Interviewer: The target is an IrrE N-terminal-like domain-containing protein from Microbacteriaceae, possibly a single domain of it: MIGVGLAEIATARMFGVDAADTPDARDYDPWEHADLLGARIVANPTLPGSMVAAYSHRRRVIFVRPNLQGAVERCAVAHELVHWEHGDVGTTRWQERRADRISTLRLIRPRRLEEAASVTSDPGVMALDLQVTERVMRLYARMARDGILPLTLDA

The starting binder is a nanobody: QVQLQESGGGLVQPGGSLRLSCAASGFTSRVVEMNWVRQAPGEGREWVSSIWLDDDDTYYADSVKGRFTIARDNVKNTLYLLMDSLKSDDTAVYYCAREVVVRSPGQKVEDSWGQGTQVTVSS

The two are predicted to dock like this:
Amino acid sequence: MIGVGLAEIATARMFGVDAADTPDARDYDPWEHADLLGARIVANPTLPGSMVAAYSHRRRVIFVRPNLQGAVERCAVAHELVHWEHGDVGTTRWQERRADRISTLRLIRPRRLEEAASVTSDPGVMALDLQVTERVMRLYARMARDGILPLTLDA
Amino acid sequence: QVQLQESGGGLVQPGGSLRLSCAASGFTSRVVEMNWVRQAPGEGREWVSSIWLDDDDTYYADSVKGRFTIARDNVKNTLYLLMDSLKSDDTAVYYCAREVVVRSPGQKVEDSWGQGTQVTVSS
């Protein structure tokens, strides 16, 4: 399962977009992914304003606001892990778009989406079932409309 | 009940000095950073200073660099803020806060803000 020669590449393949397209029905687990990467997650009550999470390149840690609602926390950790993986410094629009795209594709497995859609057409209800925020659902839907998703179910 | 207890505030004249203390119940292995944060009347919270507990590396807001010093005593589990060259702009309630490692989804974190200590600098 995990490639031995290049641990970082093997980890990315296991938790990357292509790995998320496998028939395995298990949801992406950002906490397991963080543990395998050695990414430290720190609860920080001093995050400014309504900020729920941030990546600190200086400390190589992911900060999260304490006691977030489950889907909010899950999506926030997944997003900041992308910054951690890429060593992002500061905040640029390109880095944020990349983090949004990669984290959304990890969080929403095609088979799990098909299952949720077989029960309802309401994106809010799908978001609850998939344990993601409505923002992540909207991002996924936009990518699907724009033809950006490489939807392959045969991998 | 988790307790952070700030003390050492008071009224001082511009140019004066104060030392704030924050008594903490337990600097555990999960605590990675301690902070001083202040809030002036009618304003939001402003980060002042931090100390990273792994290596005692210290950080300061630009507004306080060279005037304030953060330090800790691991034996007494006490965080300090030594404030020199105080200005009227330093008038605020000062809070300490802690940052802890979390390892699993939904892990309950006791938020550790103290009640704060008032610093008033008046001419």
């Amino acid at each position: 399962m995990i490639g031995v020669g290049l641990a970082e590449i093997a980890t990315a393949r296991m938790f990357g977009v292509d790995a998320a397209d496998t028939p395995d029905a298990r949801d992406y687990d950002p906490w397991e992914h963080a543990d395998l990467l050695g990414a430290r997650i720190v609860a920080n009550p001093t995050l400014p304003g309504s900020m729920v999470a941030a990546y600190s390149h200086r400390r190589r840690v992911i900060f999260v606001r304490p006691n977030l609602q489950g889907a909010v926390e899950r999506c926030a950790v997944a997003h900041e892990l992308v910054h951690w993986e890429h060593g992002d410094v500061g905040t640029t629009r390109w880095q944020e778009r990349r983090a949004d795209r990669i984290s959304t594709l990890r969080l929403i497995r095609p088979r799990r989406l098909e299952e949720a859609a077989s029960v309802t057409s309401d994106p809010g209800v799908m978001a609850l079932d998939l344990q993601v925020t409505e923002r992540v659902m909207r991002l996924y839907a936009r990518m699907a409309r724009d033809g950006i998703l490489p939807l392959t179910l045969d991998a | 009940q988790v307790q952070l207890q700030e003390s050492g505030g008071g009224l001082v004249q511009p140019g004066g000095s104060l030392r704030l203390s924050c008594a903490a119940s337990g600097f555990t292995s999960r605590v990675v950073e301690m902070n001083w944060v202040r809030q002036a009347p009618g304003e939001g919270r402003e980060w002042v200073s931090s100390i990273w507990l792994d290596d005692d590396d210290t950080y300061y807001a630009d507004s306080v660099k060279g005037r304030f010093t953060i330090a800790r005593d691991n034996v007494k589990n006490t965080l300090y803020l030594l404030m020199d060259s105080l200005k009227s702009d330093d008038t605020a309630v000062y809070y300490c806060a802690r940052e802890v490692v979390v390892r699993s989804p939904g892990q309950k974190v006791e938020d550790s803000w103290g009640q704060g200590t008032q610093v008033t600098v008046s001419s």

Where do they meet?

Designer: All structures and outcomes here are computed predictions, not assay results. Numbering is sequential along each chain. The binder's CDR3 lies along a target strand, with Val100 and Val102 forming backbone hydrogen bonds to target Ala43 and Ile41, and reaches the target's helical Trp31 and Glu73. CDR2 sets aspartates and aromatic rings against target Arg40, Arg58 and Arg59, while framework Trp113 rests on target Pro45 and Thr46.

Interviewer: What is the verdict on binder Val102 to Leu?

Designer: Beneficial, by a large predicted margin, so this mutant becomes the running best. Leucine keeps the backbone bond and the packing against target Trp31 and Ile41, and also reaches target Ala43, which binder Val109 gives up. The longer side chain probably fills this hydrophobic patch more fully.

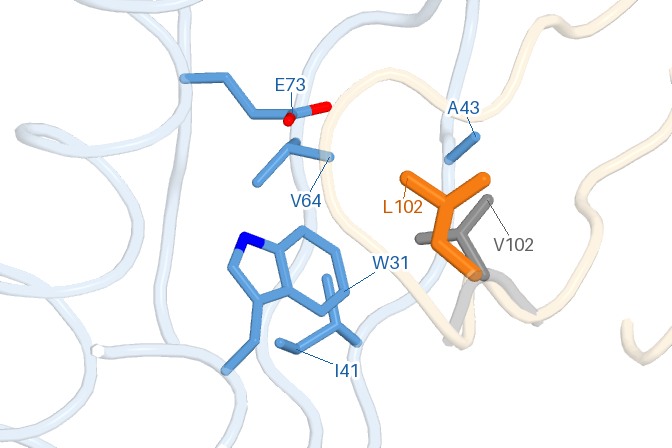
Val102 to Leu, with the old side chain gray, the new one orange, and target Trp31, Ile41, Ala43, Val64 and Glu73 blue. Throughout, dashed lines are the polar contacts of just the one model drawn; the text goes by what most predictions agree on, which may be fewer bonds.

Interviewer: I need a binder at least as good as the running best. Does Val100 to Met, in CDR3, clear that bar?

Designer: No, it is predicted to fall far short. The backbone bond to target Ala43 survives, and binder Glu99 gains packing against target Val42 and Phe63. However, binder Asn35 and Ser112 lose touch with target Thr46 and Pro45, suggesting that the longer side chain shifts the surrounding fit.

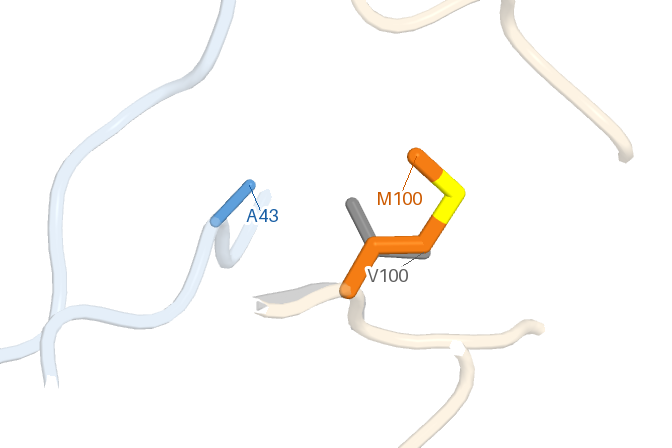
Val100 to Met, beside target Ala43.

Interviewer: Would the Leu102 to Ala mutant bind less well than the running best?

Designer: Yes, far less well in the prediction, and it cannot be placed reliably on the target. A lone methyl group presumably cannot replace leucine's packing against target Trp31, Ile41 and Ala43.

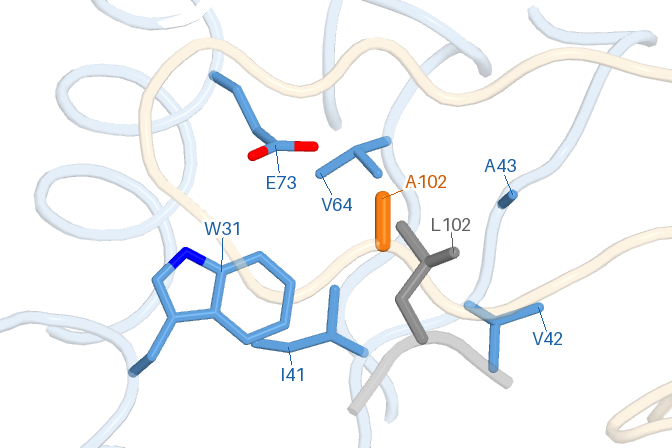
Leu102 to Ala, overlaid on the earlier pose near target Trp31, Ile41 and Ala43.

Interviewer: Does binding get worse or better with Arg98 to Met, at the base of CDR3?

Designer: Much worse, the prediction says. Both side chains only graze target Ala43 and Pro45, so the contacts do not explain the drop.

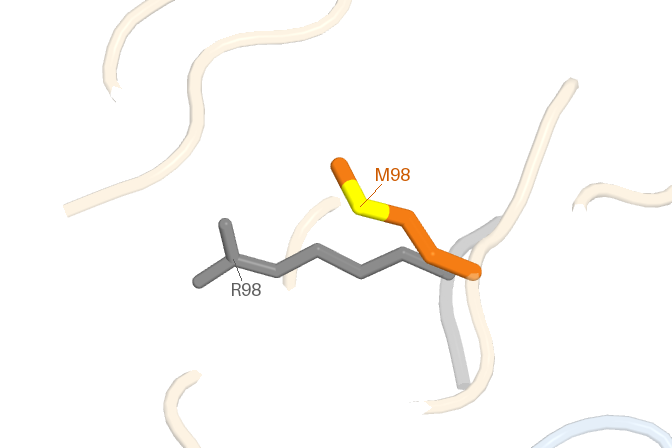
Arg98 to Met, with no target residue close enough to draw.

Interviewer: And the verdict on binder Val100 to Leu?

Designer: Strongly detrimental, as modelled. No dependable pose emerges, so the fate of the backbone bond to target Ala43 is unknown. Since methionine also fares badly, I infer that this position prefers compact, beta-branched valine, which suits an extended strand.

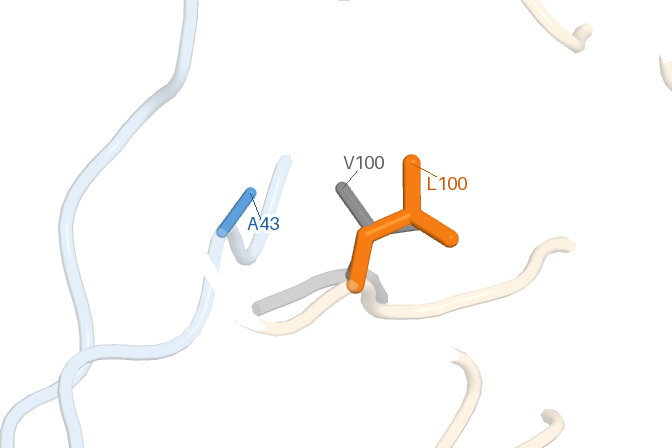
Val100 to Leu, beside target Ala43.

Interviewer: Does Ala97 to Ser, where CDR3 begins, at least match the running best?

Designer: No, its predicted binding falls far below. Either residue has only marginal contact with target Pro45 and Thr46. Elsewhere, binder Glu99 gains packing against target Val42, but target Arg59 loses its salt bridge to binder Asp57 and its hydrogen bond to binder Tyr59. The added hydroxyl may act indirectly, altering how the nanobody sits.

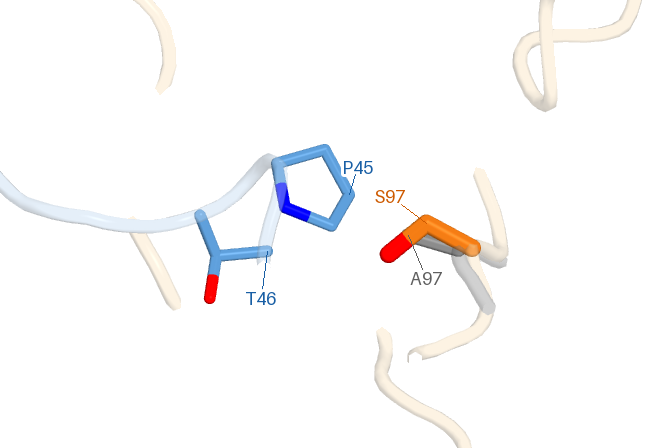
Ala97 to Ser, near target Pro45 and Thr46.

Interviewer: Would Ser104 to Asp, in CDR3, weaken binding relative to the running best?

Designer: Yes, a large loss is predicted, with no trustworthy pose. Serine only brushes target Trp31, so there is little contact to lose. A negative charge may be unwelcome on a loop that passes target Glu73, though that is conjecture.

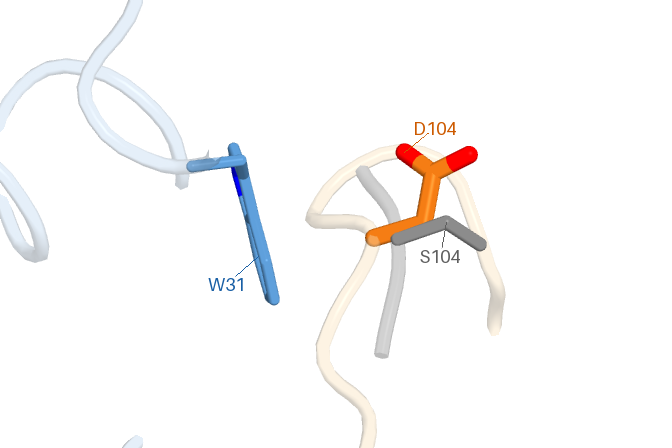
Ser104 to Asp, overlaid on the earlier pose beside target Trp31.

Interviewer: Is binding worse or better with Glu99 to Ala, also in CDR3?

Designer: Better, by prediction, and this mutant becomes the running best, carrying Leu102 with it. Alanine still packs against target Asn44, and although glutamate's hydrogen bond to that residue goes, binder Glu33 supplies one instead. A small side chain may avoid crowding or burying a charge here.

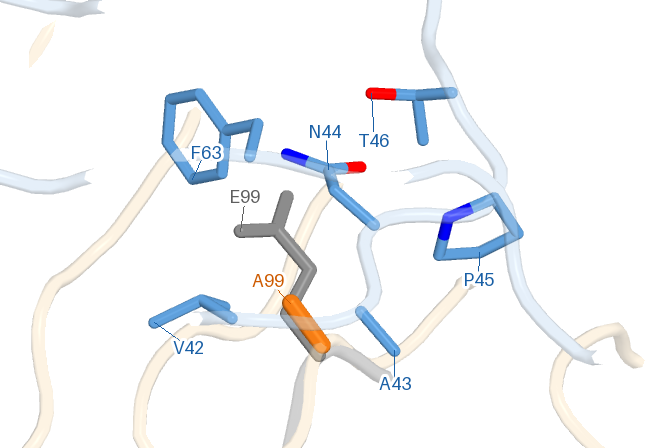
Glu99 to Ala, with target Val42 through Thr46 and Phe63.

Interviewer: Your verdict on Pro105 to Arg, in the middle of CDR3?

Designer: Neutral in the prediction, so proline stays. Arginine keeps the packing against target Trp31 and adds a salt bridge to target Asp29. The cost of desolvating and ordering a flexible side chain may cancel that gain.

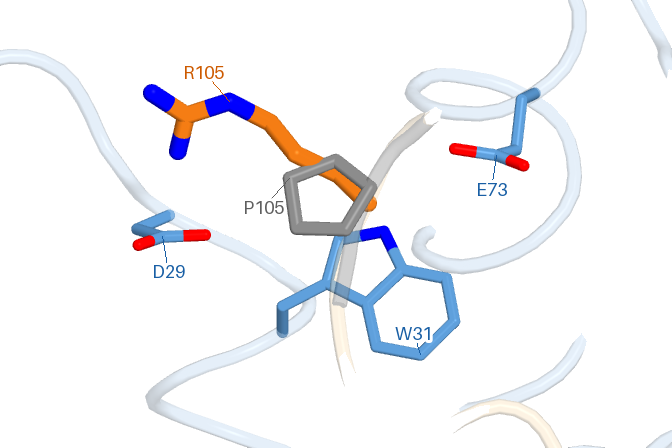
Pro105 to Arg, with target Asp29, Trp31 and Glu73.

Interviewer: Does binder Ala99 to Tyr clear the bar set by the running best?

Designer: No, it misses by a wide computed margin. Alanine touches just target Asn44, whereas tyrosine also meets Val42, Pro45, Thr46 and Phe63 and hydrogen bonds to Asn44 and Thr46. But binder Glu33 trades its bond to target Asn44 for a salt bridge to Arg59, and binder Asn35 and Trp52 lose target Thr46 and Phe63. The ring seems to gain its contacts at its neighbors' expense.

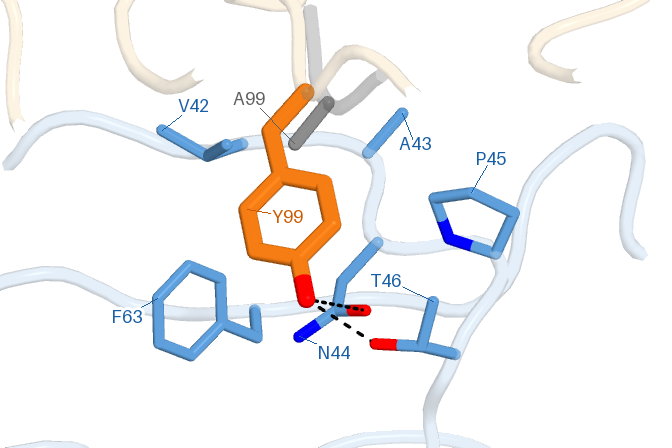
Ala99 to Tyr, with target Val42 through Thr46 and Phe63.

Interviewer: Would the CDR3 mutant Val101 to Ile bind less well?

Designer: No, it is expected to bind about as well, and valine stays. Valine skims target Ile41 and Val42, while isoleucine leans on target Arg40. Both are beta-branched, which may preserve the strand pairing on either side.

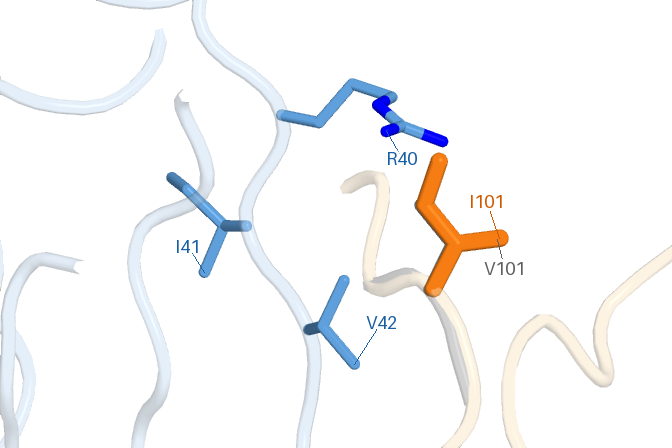
Val101 to Ile, alongside target Arg40, Ile41 and Val42.

Interviewer: Can you tell me whether binder Leu102 to Phe makes binding worse or better?

Designer: Worse, according to the prediction. Phenylalanine retains leucine's contacts, backbone bond included, and adds target Val42, Val64 and Glu73. The ring may be too bulky to settle comfortably. Taken with valine and alanine, this suggests a preferred size near that of leucine.

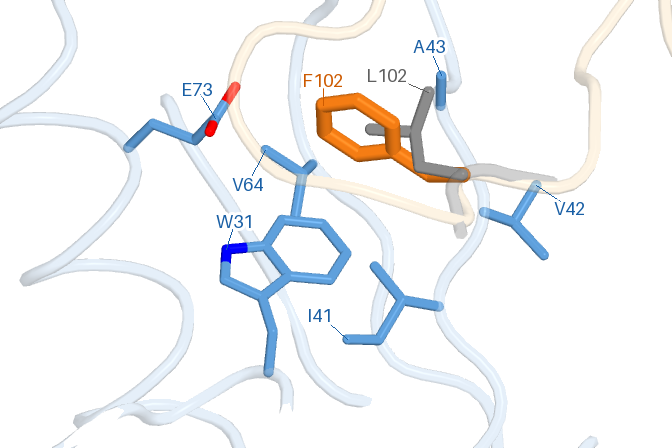
Leu102 to Phe, among target Trp31, Ile41, Val42, Ala43, Val64 and Glu73.

Interviewer: What is the verdict on binder Ser104 to Phe?

Designer: Neutral, as computed, and it is not carried forward. Despite its size, the ring makes no more than serine's glancing contact with target Trp31, so this position appears to have room to spare.

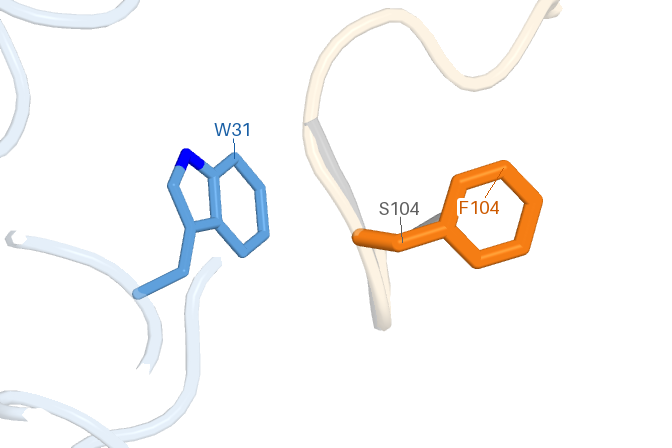
Ser104 to Phe, near target Trp31.

Interviewer: Is Glu33 to Leu, in CDR1, at least as good as the running best?

Designer: Yes, it is predicted to match it, though it does not replace it. The hydrogen bond to target Asn44 gives way to packing against target Phe63, and binder Val101 picks up target Arg40. The new packing plausibly offsets the lost polar contact.

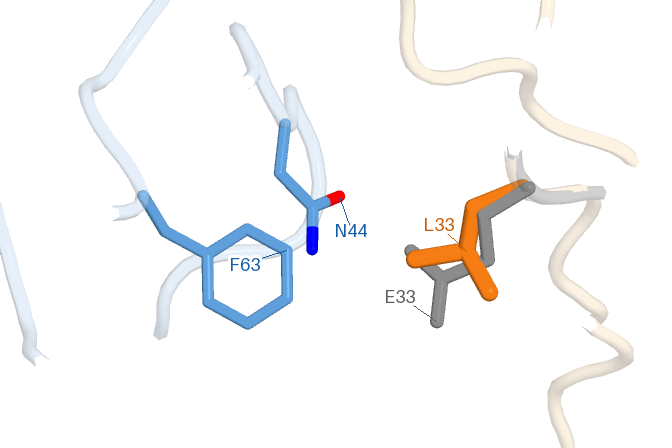
Glu33 to Leu, with target Asn44 and Phe63.

Interviewer: Would the binder hold the target less well with Ser104 to Ala?

Designer: No, about as well in the prediction, so serine stays. Contact with target Trp31 remains faint. With alanine and phenylalanine both tolerated, aspartate's penalty looks more like a matter of charge than of size or the missing hydroxyl.

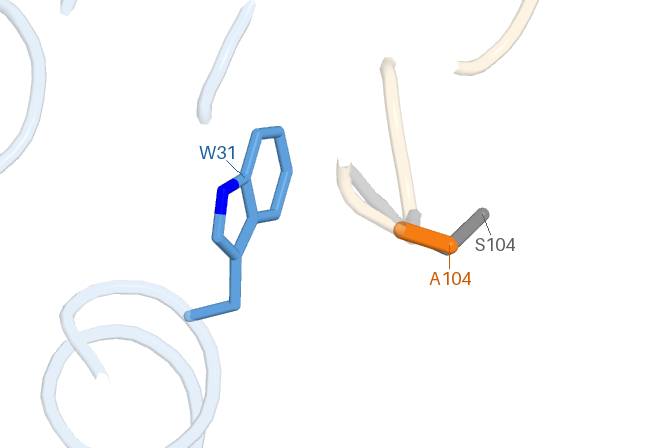
Ser104 to Ala, near target Trp31.

Interviewer: Does binding get worse or better with Trp52 to Phe, in CDR2?

Designer: Most likely neither, as modelled, and tryptophan is kept. It lies against target Arg59, Val61 and Phe63. The smaller ring loses Val61 but holds the other two, which apparently suffices.

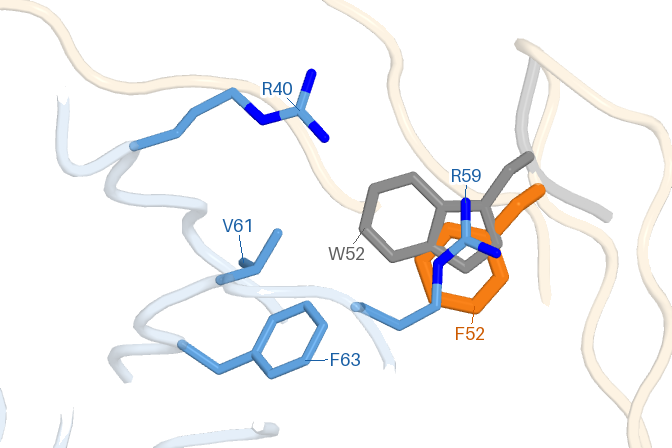
Trp52 to Phe, with target Arg40, Arg59, Val61 and Phe63.

Interviewer: And the verdict on binder Trp52 to Tyr?

Designer: Neutral by prediction, leaving the running best unchanged. Of tryptophan's partners, tyrosine keeps only target Arg59. All three aromatics share that contact, so a ring against the arginine may be what counts.

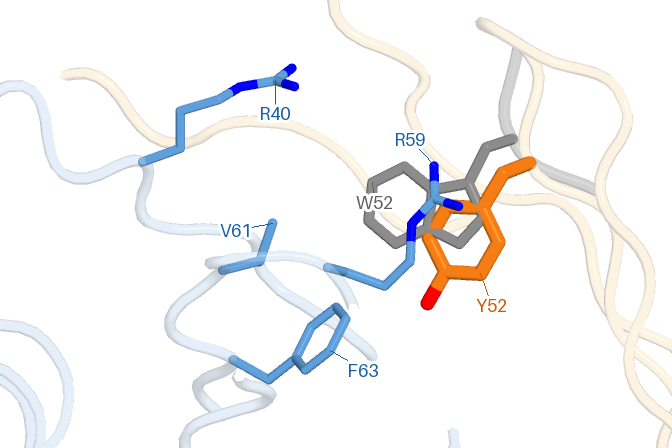
Trp52 to Tyr, with target Arg40, Arg59, Val61 and Phe63.

Interviewer: Does binder Arg98 to Ile measure up to the running best?

Designer: Yes, predicted binding is about level, and arginine stays. Isoleucine likewise only grazes target Ala43 and Pro45. Binder Asp54 loses its salt bridge to target Arg59, and binder Ser112 its packing against target Pro45, at no evident cost. A positive charge at 98 therefore seems unnecessary, and methionine's penalty remains unexplained.

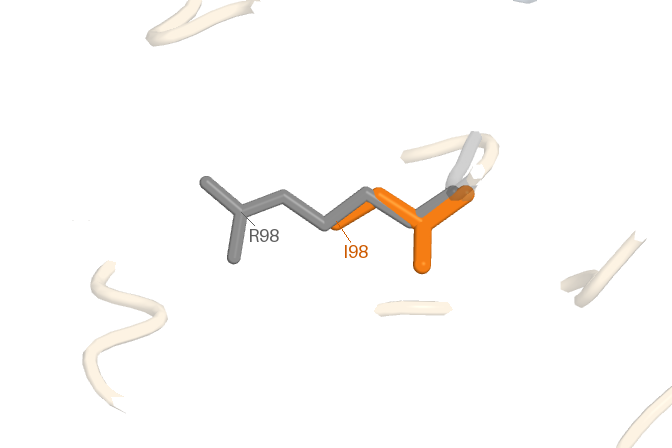
Arg98 to Ile, with no target residue close enough to draw.

Interviewer: Which design is best overall?

Designer: The one combining Val102 to Leu with Glu99 to Ala. It is predicted to bind far better than the start, and its interface is modelled with confidence: QVQLQESGGGLVQPGGSLRLSCAASGFTSRVVEMNWVRQAPGEGREWVSSIWLDDDDTYYADSVKGRFTIARDNVKNTLYLLMDSLKSDDTAVYYCARAVVLRSPGQKVEDSWGQGTQVTVSS

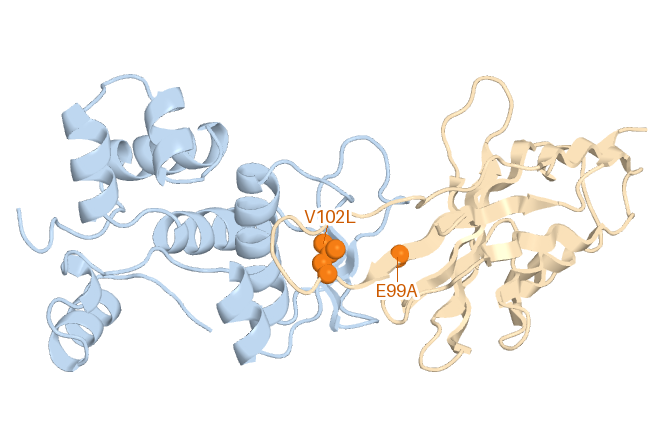
The whole final complex, with the target pale blue, the binder pale orange, and the side chains that differ from the start as orange spheres.

Interviewer: What does this target want from a binder?

Designer: The predictions favor a CDR3 that pairs its backbone with target Ile41 and Ala43. Along it, they favor small alanine at 99 against target Asn44, compact valine at 100, and a medium-sized hydrophobic residue, leucine, at 102 against target Trp31, Ile41 and Ala43. In CDR2, tryptophan, phenylalanine or tyrosine serves at 52 beside target Arg59. The favored design also surrounds that arginine with aspartates and Tyr59, and covers target Pro45 and Thr46 with binder Trp113, though no mutant tests those binder residues directly.

Binder positions 33, 101 and 105 accept the changes tried without gain. The predictions disfavor tyrosine at 99, methionine or leucine at 100, alanine or phenylalanine at 102, and aspartate at 104, along with serine at 97 and methionine at 98, which hardly meet the target. Overall, they favor side chains sized to fit along the target strand over bulkier ones that simply touch more of it.